Scientist: The target is the bacterial ribonuclease VapC: MILRFLLDTNIVSAPVSIRPDPEIVRRIEQHAHECAIGAPVWHELVYGCRRLPRGRRRTALEAYLEEVVRASFPILAYDEAAAAWHGAERARLEELGAAAPYVDGQIAAIARTKGLTLVTANTKDFTRFSELDVEDWSRRRRR

The starting antibody Fv is: VH: QVQLVQSGAEVKKPGASVKVSCKAFGYWFGLHNIHWVRQAPGQGLEWVGWIRPVSGKTNYAQKFQGRVTMTRDTSISTAYMELSRLRSDDTAVYYCARAIFWFTGLDIWGQGTMVTVSS VL: DIQMTQSPSSVSASVGDRVTIACRASESIDDDLNWYQQRPGKAPQLLIYAADSLESGVPSRFSGSGSGTDFTLTINSLQPEDFATYYCQQFKSTPYTFGGGTKLEIK

Folding the sequences together gives this model.
Amino acid sequence: MILRFLLDTNIVSAPVSIRPDPEIVRRIEQHAHECAIGAPVWHELVYGCRRLPRGRRRTALEAYLEEVVRASFPILAYDEAAAAWHGAERARLEELGAAAPYVDGQIAAIARTKGLTLVTANTKDFTRFSELDVEDWSRRRRR
Amino acid sequence: QVQLVQSGAEVKKPGASVKVSCKAFGYWFGLHNIHWVRQAPGQGLEWVGWIRPVSGKTNYAQKFQGRVTMTRDTSISTAYMELSRLRSDDTAVYYCARAIFWFTGLDIWGQGTMVTVSS
Amino acid sequence: DIQMTQSPSSVSASVGDRVTIACRASESIDDDLNWYQQRPGKAPQLLIYAADSLESGVPSRFSGSGSGTDFTLTINSLQPEDFATYYCQQFKSTPYTFGGGTKLEIK
């Protein structure tokens, strides 16, 4: 299996929204065998699920996380290589007055050090990271 | 574009089995449960069960427990329902339908498959 | 099992009329109720989910209301294409049972 894409939280969670973006869903299906998520994204998904009150929506999200996300996508660690790149990049960005949220830096580092394209609906949030390939799979992106 | 396409009509003898297929187009098959619903001629809708495509987990109405088996082949985006030990009162149109994953409703339905059980 | 009782079983009405169809659950289902339209010879189509939310593409003359055990579907200003059979369905717990249906016929 050859991975190409790292999915941000807003992309991997789109299929379980009330009105899923059909282009995101189509692109996930098209590329499912070459997608991964980072452990920080898994953290956000589990946290978001556990914050929901018990009920139908929480039960559905639990099933999605276990039967689709965990079953379909490798969960990549924030490992030594990612941490080293992130530390250096964070220092560079702070010197430039362009500091990013810490979790965004972790996600970027995983994508960059694994040679993956980061997929996100918020591409502007990631333009500051050096040599990071970023795509937006939403309907609003220009084809 | 998004659609479910079912296999053709079947005529069976009592005691036989039938297997109906339901092929998904235009969406990621793994994201939605597939439900099966039947409708006897001139009658209402009756829920048979659902299958989760990725795990293969199923849930059947008690009435069909022991006679129905729901399966899938994710490589061809196809769900199946097999009903065994057929009786004349199993004569119905069998629909597959997808649920929005968090269960807001059955938003896309197949065209239906008529299964006729007669001696 | 949660039983769903629909009333009336049939109704005759004219184009332009307002029609109300009732659905009652044998126990509380919160707002976990769907409404479907089935035209003769066709598969059902989702109209309303979560008791009162219109499915995409459904005309605004359709509306749903209720919670708990008592729900209604209202069709304002009937059109010729609205003459069909309507089903409610609870989706609170399996088996996800349907009401018996209400046939809407042209007077």
């Amino acid at each position: 299996m050859i991975l190409r894409f790292l999915l941000d939280t807003n992309i991997v969670s789109a299929p379980v929204s009330i009105r899923p973006d059909p282009e995101i869903v189509r692109r996930i299906e098209q590329h499912a065998h070459e997608c991964a998520i980072g452990a920080p994204v898994w953290h956000e998904l589990v946290y978001g699920c556990r914050r929901l009150p018990r009920g139908r929506r929480r039960t559905a999200l639990e099933a999605y996380l276990e039967e689709v996300v965990r079953a379909s996508f490798p969960i990549l660690a924030y490992d030594e290589a990612a941490a080293a790149w992130h530390g250096a990049e964070r220092a560079r960005l702070e010197e430039l007055g362009a500091a990013a949220p810490y979790v965004d830096g972790q996600i970027a580092a995983i994508a960059r050090t694994k040679g993956l394209t980061l997929v996100t609906a918020n591409t502007k949030d990631f333009t500051r990271f050096s040599e990071l390939d970023v795509e937006d799979w939403s309907r609003r992106r220009r084809r | 574009q998004v659609q479910l396409v079912q296999s053709g009509a079947e005529v069976k003898k009592p005691g036989a089995s039938v297997k109906v297929s339901c092929k998904a187009f235009g969406y990621w098959f793994g994201l939605h449960n597939i439900h099966w619903v039947r409708q006897a001629p001139g009658q209402g809708l009756e829920w048979v069960g659902w299958i989760r495509p990725v795990s293969g987990k199923t849930n059947y109405a008690q009435k069909f427990q022991g006679r129905v088996t729901m399966t899938r082949d994710t490589s061809i985006s196809t769900a199946y329902m097999e009903l065994s030990r057929l009786r004349s009162d199993d004569t119905a149109v069998y629909y597959c339908a997808r649920a929005i994953f968090w269960f807001t409703g059955l938003d896309i339905w197949g065209q239906g498959t008529m299964v006729t059980v007669s001696s | 099992d949660i039983q769903m009782t629909q009333s009336p079983s049939s109704v005759s009405a004219s184009v332009g009329d307002r029609v109300t169809i009732a659905c009652r659950a044998s126990e509380s289902i919160d707002d976990d109720l769907n409404w479907y339209q089935q035209r003769p010879g066709k598969a059902p189509q989702l109209l309303i989910y979560a008791a009162d939310s219109l499915e995409s593409g459904v005309p605004s003359r359709f509306s749903g209301s209720g919670s708990g055990t008592d729900f209604t579907l209202t069709i304002n200003s009937l059109q010729p294409e609205d003459f069909a059979t309507y089903y409610c369905q609870q989706f609170k717990s399996t088996p996800y049972t349907f009401g018996g249906g209400t046939k809407l016929e042209i007077k």

Colleague: All structures and changes in binding discussed here come from computational prediction, and none is measured in the lab.

Scientist: Numbering each chain sequentially, with H: for heavy, L: for light and no prefix for the target, what do H:F29->I and L:F91->L do?

Colleague: Predicted affinity is about the same, so the start remains the parent sequence, the one we build on. H:F29 in CDR-H1 only grazes target E29, L:F91 in CDR-L3 only grazes R56, and neither replacement makes a steady contact. Nearby, H:L31 gains packing on E29, while H:W28 loses I28, V68 and its backbone hydrogen bond to E29.

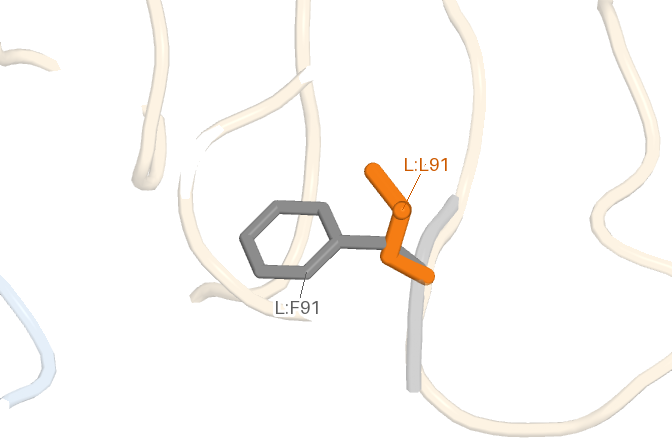
L:F91->L is shown with the old side chain gray and the new one orange; target residues, blue in close-ups, are too distant to appear here. Each close-up shows one of several predicted models, with close polar atoms joined by dashes; the description keeps to bonds found in a majority of the models.

Scientist: What about H:W28->T with L:D32->R?

Colleague: That pair is predicted to impair binding severely and is dropped. In the parent sequence, H:W28 lies against target I28, E29, V68, S72 and F73, and L:D32 in CDR-L1 forms a salt bridge with R56. The candidate has no reliable modelled placement, so I can only infer the cause. Threonine is too small to cover that largely hydrophobic patch, and arginine would put a positive charge beside R56. Either could be responsible.

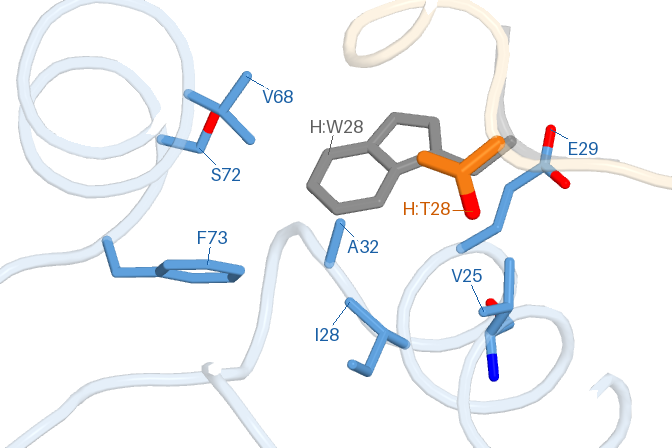
H:W28->T is overlaid on the parent's pose, with target V25, I28, E29, A32, V68, S72 and F73.

Scientist: How does H:W28->Y fare alongside H:I100->Y?

Colleague: It is computed to be favorable, and both mutations enter the parent sequence. H:Y28 touches less of the patch than tryptophan, packing on A32 and S72, but adds a hydrogen bond to S72. In CDR-H3, H:Y100 reaches V25, where isoleucine has no steady contact. Target E29 also gains packing from H:Y27 and H:L31 and a hydrogen bond from H:H32. The benefit could come from either tyrosine, directly or through the way CDR-H1 settles.

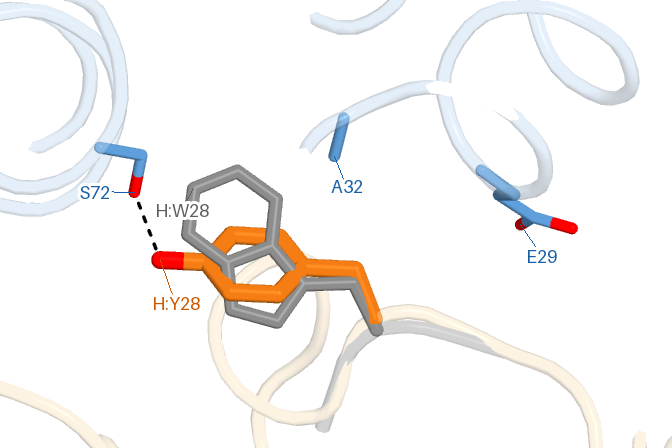
H:W28->Y is shown near target E29, A32 and S72, with the old binder laid onto the new pose.

Scientist: And if that loop takes H:Y28->V and H:G30->Y?

Colleague: Predicted affinity is far lower, so neither is kept. No dependable complex emerges for this candidate. Valine lacks the ring and hydroxyl with which H:Y28 can engage A32 and S72. H:G30 just brushes V68, and a tyrosine there might crowd the interface or restrict a backbone that needs glycine's flexibility.

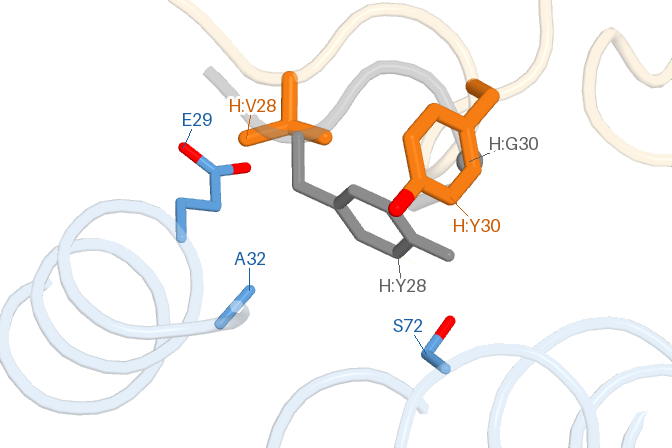
H:Y28->V and H:G30->Y appear with target E29, A32 and S72.

Scientist: What happens with H:Y100->H and L:K92->Y?

Colleague: Together they are predicted to improve binding, and this candidate becomes the parent sequence. The smaller ring of H:H100 still packs on V25. In CDR-L3, L:Y92 keeps the backbone hydrogen bond that lysine makes to R56 and adds packing against that residue. An aromatic ring is plausibly a better neighbor for arginine than another positive charge, although its effect cannot be separated from the histidine's.

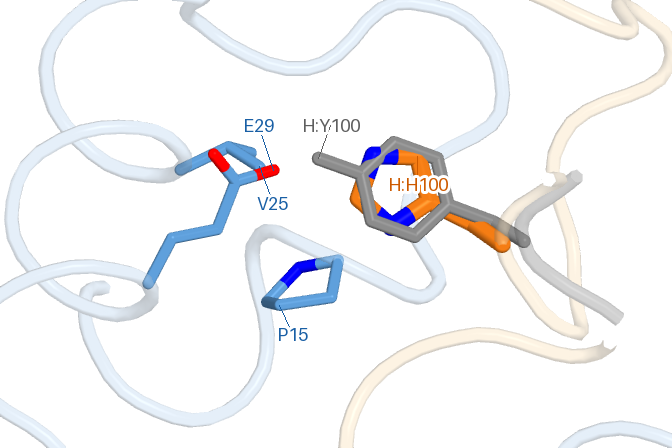
H:Y100->H is drawn beside target P15, V25 and E29.

Scientist: How about H:G30->L with H:S55->N?

Colleague: This combination is computed to be strongly unfavorable, and the parent sequence stands. H:S55 in CDR-H2 packs on target E67 and hydrogen bonds to it, a geometry that the longer asparagine may not reproduce. Leucine, meanwhile, adds bulk where H:G30 skims V68. The candidate's position on the target is too uncertain to check either idea.

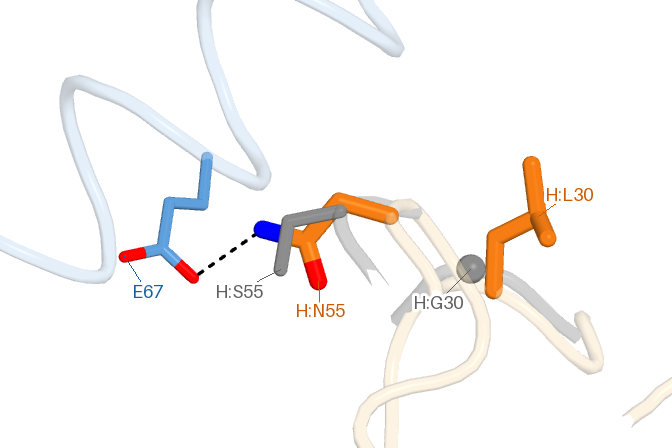
H:S55->N and H:G30->L are shown with target E67.

Scientist: What do H:R52->K and H:F101->L give?

Colleague: Much lower predicted affinity, so both are set aside. H:R52 in CDR-H2 packs on E67 and forms a salt bridge with it, while H:F101 in CDR-H3 rests on A63, Y64, E67 and V68. Lysine keeps the charge but lacks arginine's flat guanidinium group, which pairs well with a carboxylate, and branched leucine may fit poorly where the ring sits. Without a trustworthy structure of the candidate, both remain guesses.

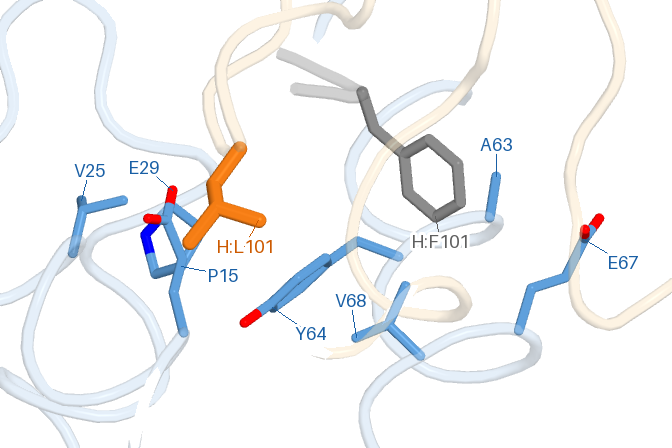
H:F101->L is overlaid on the parent's pose, among target P15, V25, E29, A63, Y64, E67 and V68.

Scientist: Suppose the mutations are H:Y28->N and H:H100->Y?

Colleague: They are predicted to impair binding greatly and are not carried forward. No convincing bound arrangement is found. In the parent sequence, H:Y28 packs on A32 and S72, hydrogen bonds to S72 and shares a backbone hydrogen bond with E29. Both histidine and tyrosine at H:100 pack on V25 in accepted candidates, so I suspect the asparagine, which is polar and offers little surface for packing.

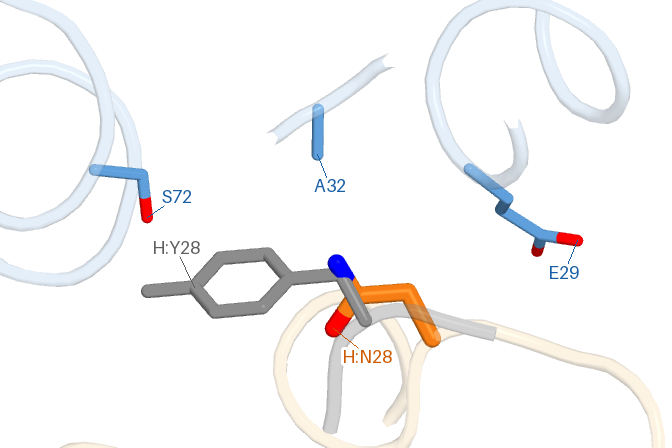
H:Y28->N appears beside target E29, A32 and S72.

Scientist: What is the result for H:G26->T with H:F101->G?

Colleague: Predicted affinity is higher, and both join the parent sequence. H:T26 in CDR-H1 makes a backbone hydrogen bond to Q30, where glycine has no lasting contact. H:G101 gives up the ring's packing on A63, Y64, E67 and V68 and hardly reaches P15. However, the backbone of neighboring H:W102 now hydrogen bonds to that of P15, H:K57 gains a salt bridge with E67, and H:Y28 packs on E29. Glycine may let CDR-H3 settle in a way that repays the lost packing, though the threonine could also account for the gain.

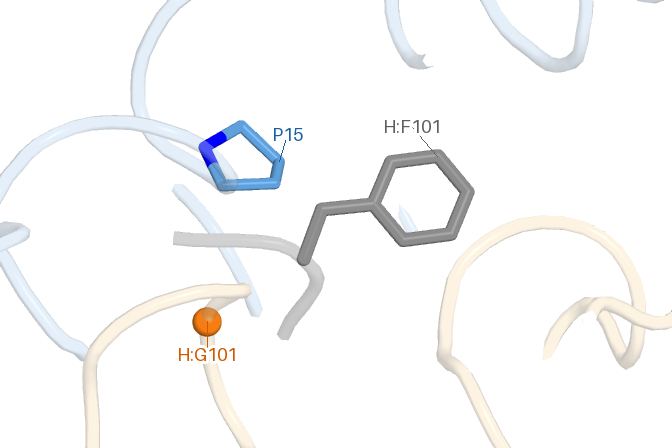
H:F101->G is shown near target P15, with the old binder laid onto the new pose.

Scientist: And H:F103->W by itself?

Colleague: It is computed to be unfavorable, so phenylalanine stays. H:F103 in CDR-H3 sits against V16, I18, R57 and A60. Tryptophan keeps the last three, adds R56, and trades packing on V16 for a hydrogen bond to its backbone. Those contacts do not clearly explain the result, but the smaller, wholly nonpolar ring may suit this spot better.

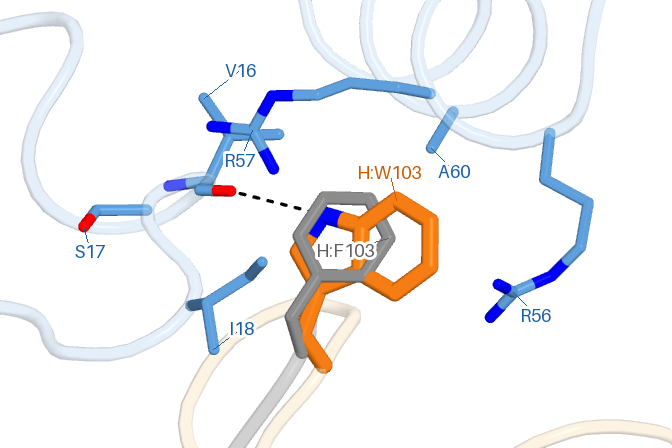
H:F103->W is drawn with target V16, S17, I18, R56, R57 and A60.

Scientist: What about the opposite exchange next door, H:W102->F?

Colleague: That is predicted to impair binding, and tryptophan is retained. Both residues make the backbone hydrogen bond with P15 and pack on V16, A63 and Y64, but phenylalanine touches V68 instead of A60. My inference is that the larger indole better fills the space between the target's loop and helix.

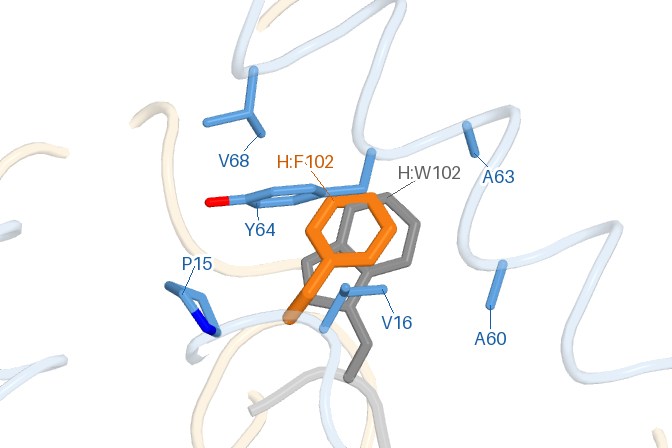
H:W102->F is shown among target P15, V16, A60, A63, Y64 and V68.

Scientist: How do H:L31->F and H:H100->I compare with the parent sequence?

Colleague: Their predicted affinity is lower, so neither is adopted. H:F31 keeps leucine's packing on I28 and E29 and adds P15, V68 and F73. H:I100 touches V25 as well as P22, which is now the histidine's partner. Elsewhere, though, the backbone hydrogen bonds from H:T26 to Q30 and H:Y28 to E29 disappear, as does a salt bridge between L:D31 and R19. The extra packing may come at the price of shifting the binder away from these polar partners.

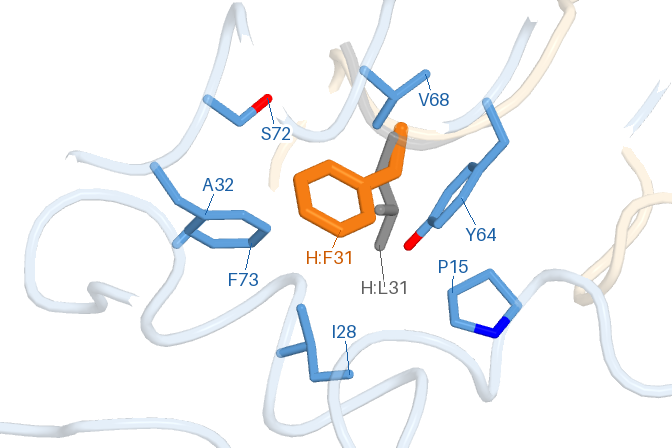
H:L31->F appears with target P15, I28, A32, Y64, V68, S72 and F73.

Scientist: What does H:Y28->F do on its own?

Colleague: Removing the hydroxyl is predicted to improve binding, and H:F28 goes into the parent sequence. Tyrosine's hydrogen bonds with S72 and the E29 backbone are lost, along with its contact with target H33. Phenylalanine keeps packing on E29, A32 and S72 and adds I28, V68 and F73, which suggests that a ring with no hydroxyl to satisfy nestles better into the hydrophobic patch. The loop also adjusts: H:T26 hydrogen bonds to E29 instead of Q30, H:Y27 moves from E29 to Q30, and H:L31 leaves I28. In CDR-H3, H:W102 gains packing on P15.

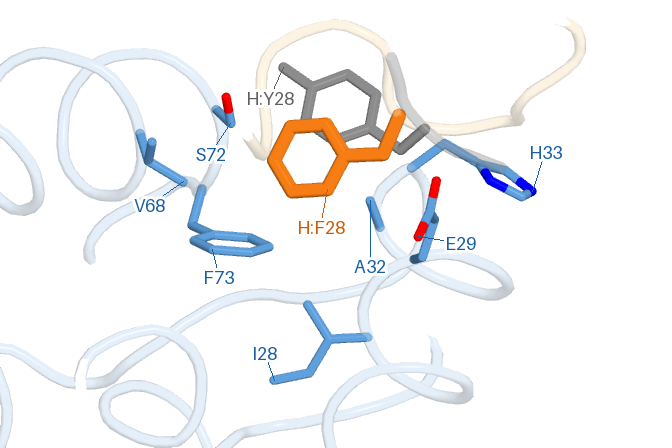
H:Y28->F is drawn among target I28, E29, A32, H33, V68, S72 and F73.

Scientist: And H:W102->Y together with H:F103->N?

Colleague: The pair is computed to be unfavorable and is left out. H:Y102 behaves much like phenylalanine there, keeping the P15 backbone hydrogen bond and packing on V16, A63, Y64 and V68, but it loses tryptophan's packing on P15. H:N103 only skims R57 and A60 and no longer covers V16 or I18. Reduced hydrophobic contact at either position is a likely cause.

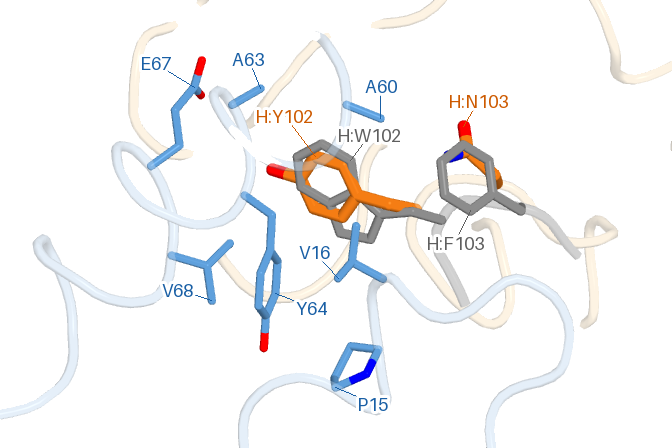
H:W102->Y and H:F103->N are shown with target P15, V16, A60, A63, Y64, E67 and V68.

Scientist: How does H:S55->D turn out?

Colleague: Predicted affinity is far lower, so serine stays. H:S55 hydrogen bonds to E67 through both backbone and side chain, whereas aspartate scarcely contacts it. A carboxylate cannot replace serine's hydroxyl as a donor and probably repels the glutamate. The disturbance seems to spread, since H:F28 also loses its packing on I28 and F73.

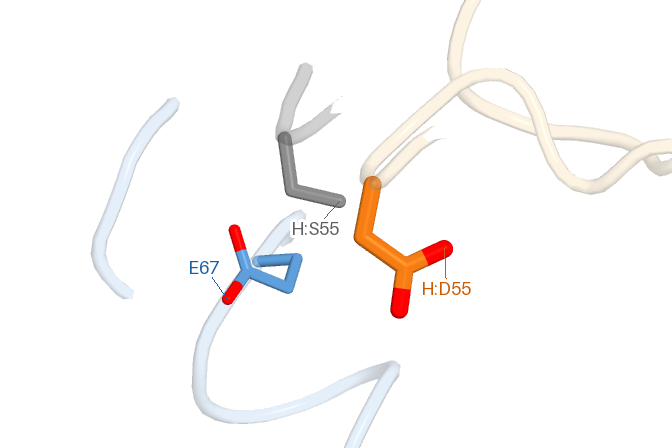
H:S55->D appears beside target E67.

Scientist: What about H:F28->E with H:R52->H?

Colleague: These are predicted to impair binding drastically, leaving the parent sequence unchanged. The candidate cannot be placed on the target with any certainty. Glutamate would bring a negative charge next to E29 and into the patch that H:F28 covers. Histidine is shorter than arginine and mostly neutral, so it is unlikely to preserve the salt bridge from H:R52 to E67. Their separate contributions are unknown.

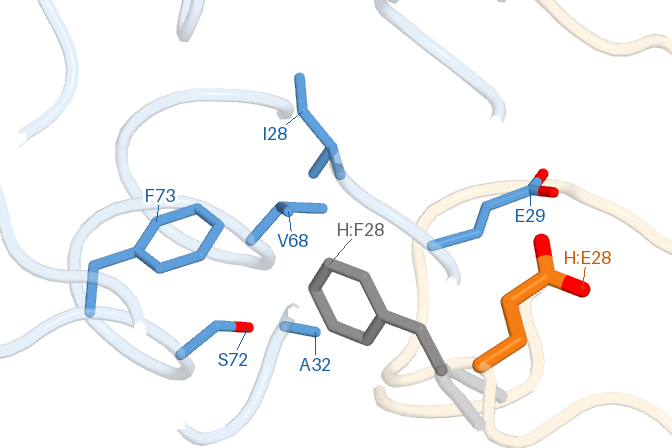
H:F28->E is shown with target I28, E29, A32, V68, S72 and F73.

Scientist: Which candidate is best overall?

Colleague: The one carrying H:G26->T, H:W28->F, H:I100->H, H:F101->G and L:K92->Y relative to the start. Its predicted affinity is far higher than the starting design's, and its interface is modelled with confidence. Its sequence is: VH: QVQLVQSGAEVKKPGASVKVSCKAFTYFFGLHNIHWVRQAPGQGLEWVGWIRPVSGKTNYAQKFQGRVTMTRDTSISTAYMELSRLRSDDTAVYYCARAHGWFTGLDIWGQGTMVTVSS VL: DIQMTQSPSSVSASVGDRVTIACRASESIDDDLNWYQQRPGKAPQLLIYAADSLESGVPSRFSGSGSGTDFTLTINSLQPEDFATYYCQQFYSTPYTFGGGTKLEIK

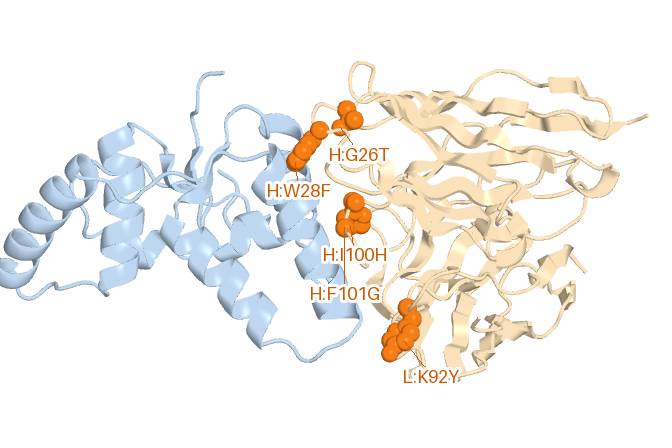
The whole final complex has the target in pale blue and the binder in pale orange, with side chains that differ from the start as orange spheres.

Scientist: So what does this target want from a binder?

Colleague: The predictions favor an aromatic ring at H:28 against target I28, A32, V68 and F73, with phenylalanine ahead of tyrosine in a direct comparison. Every candidate with a small or polar nonaromatic residue there is computed to be strongly unfavorable, although each has a second mutation. In CDR-H3, they favor tryptophan at H:102 against P15, V16, A63 and Y64, and phenylalanine at H:103 against V16, I18, R57 and A60. Exchanging either ring for the other lowers predicted affinity.

Around those rings, the predictions favor complementary polar groups. Target E67 pairs with H:R52 and the small donor H:S55, and E29 with H:R98 and H:T26. The target's arginines meet light-chain aspartates, L:D32 at R56 and R57, and L:D31 and L:D52 at R19. Of these binder residues, only H:S55 is examined alone. Likewise, H:T26, H:H100, H:G101 and L:Y92 are favored only as members of pairs.

The clearest thing to avoid is a negative charge facing E67. Paired mutations also suggest caution about bulk at H:30, replacing H:R52, or a positive charge facing R56. Touching more of the target does not by itself raise predicted affinity, particularly when nearby hydrogen bonds and salt bridges are lost in exchange.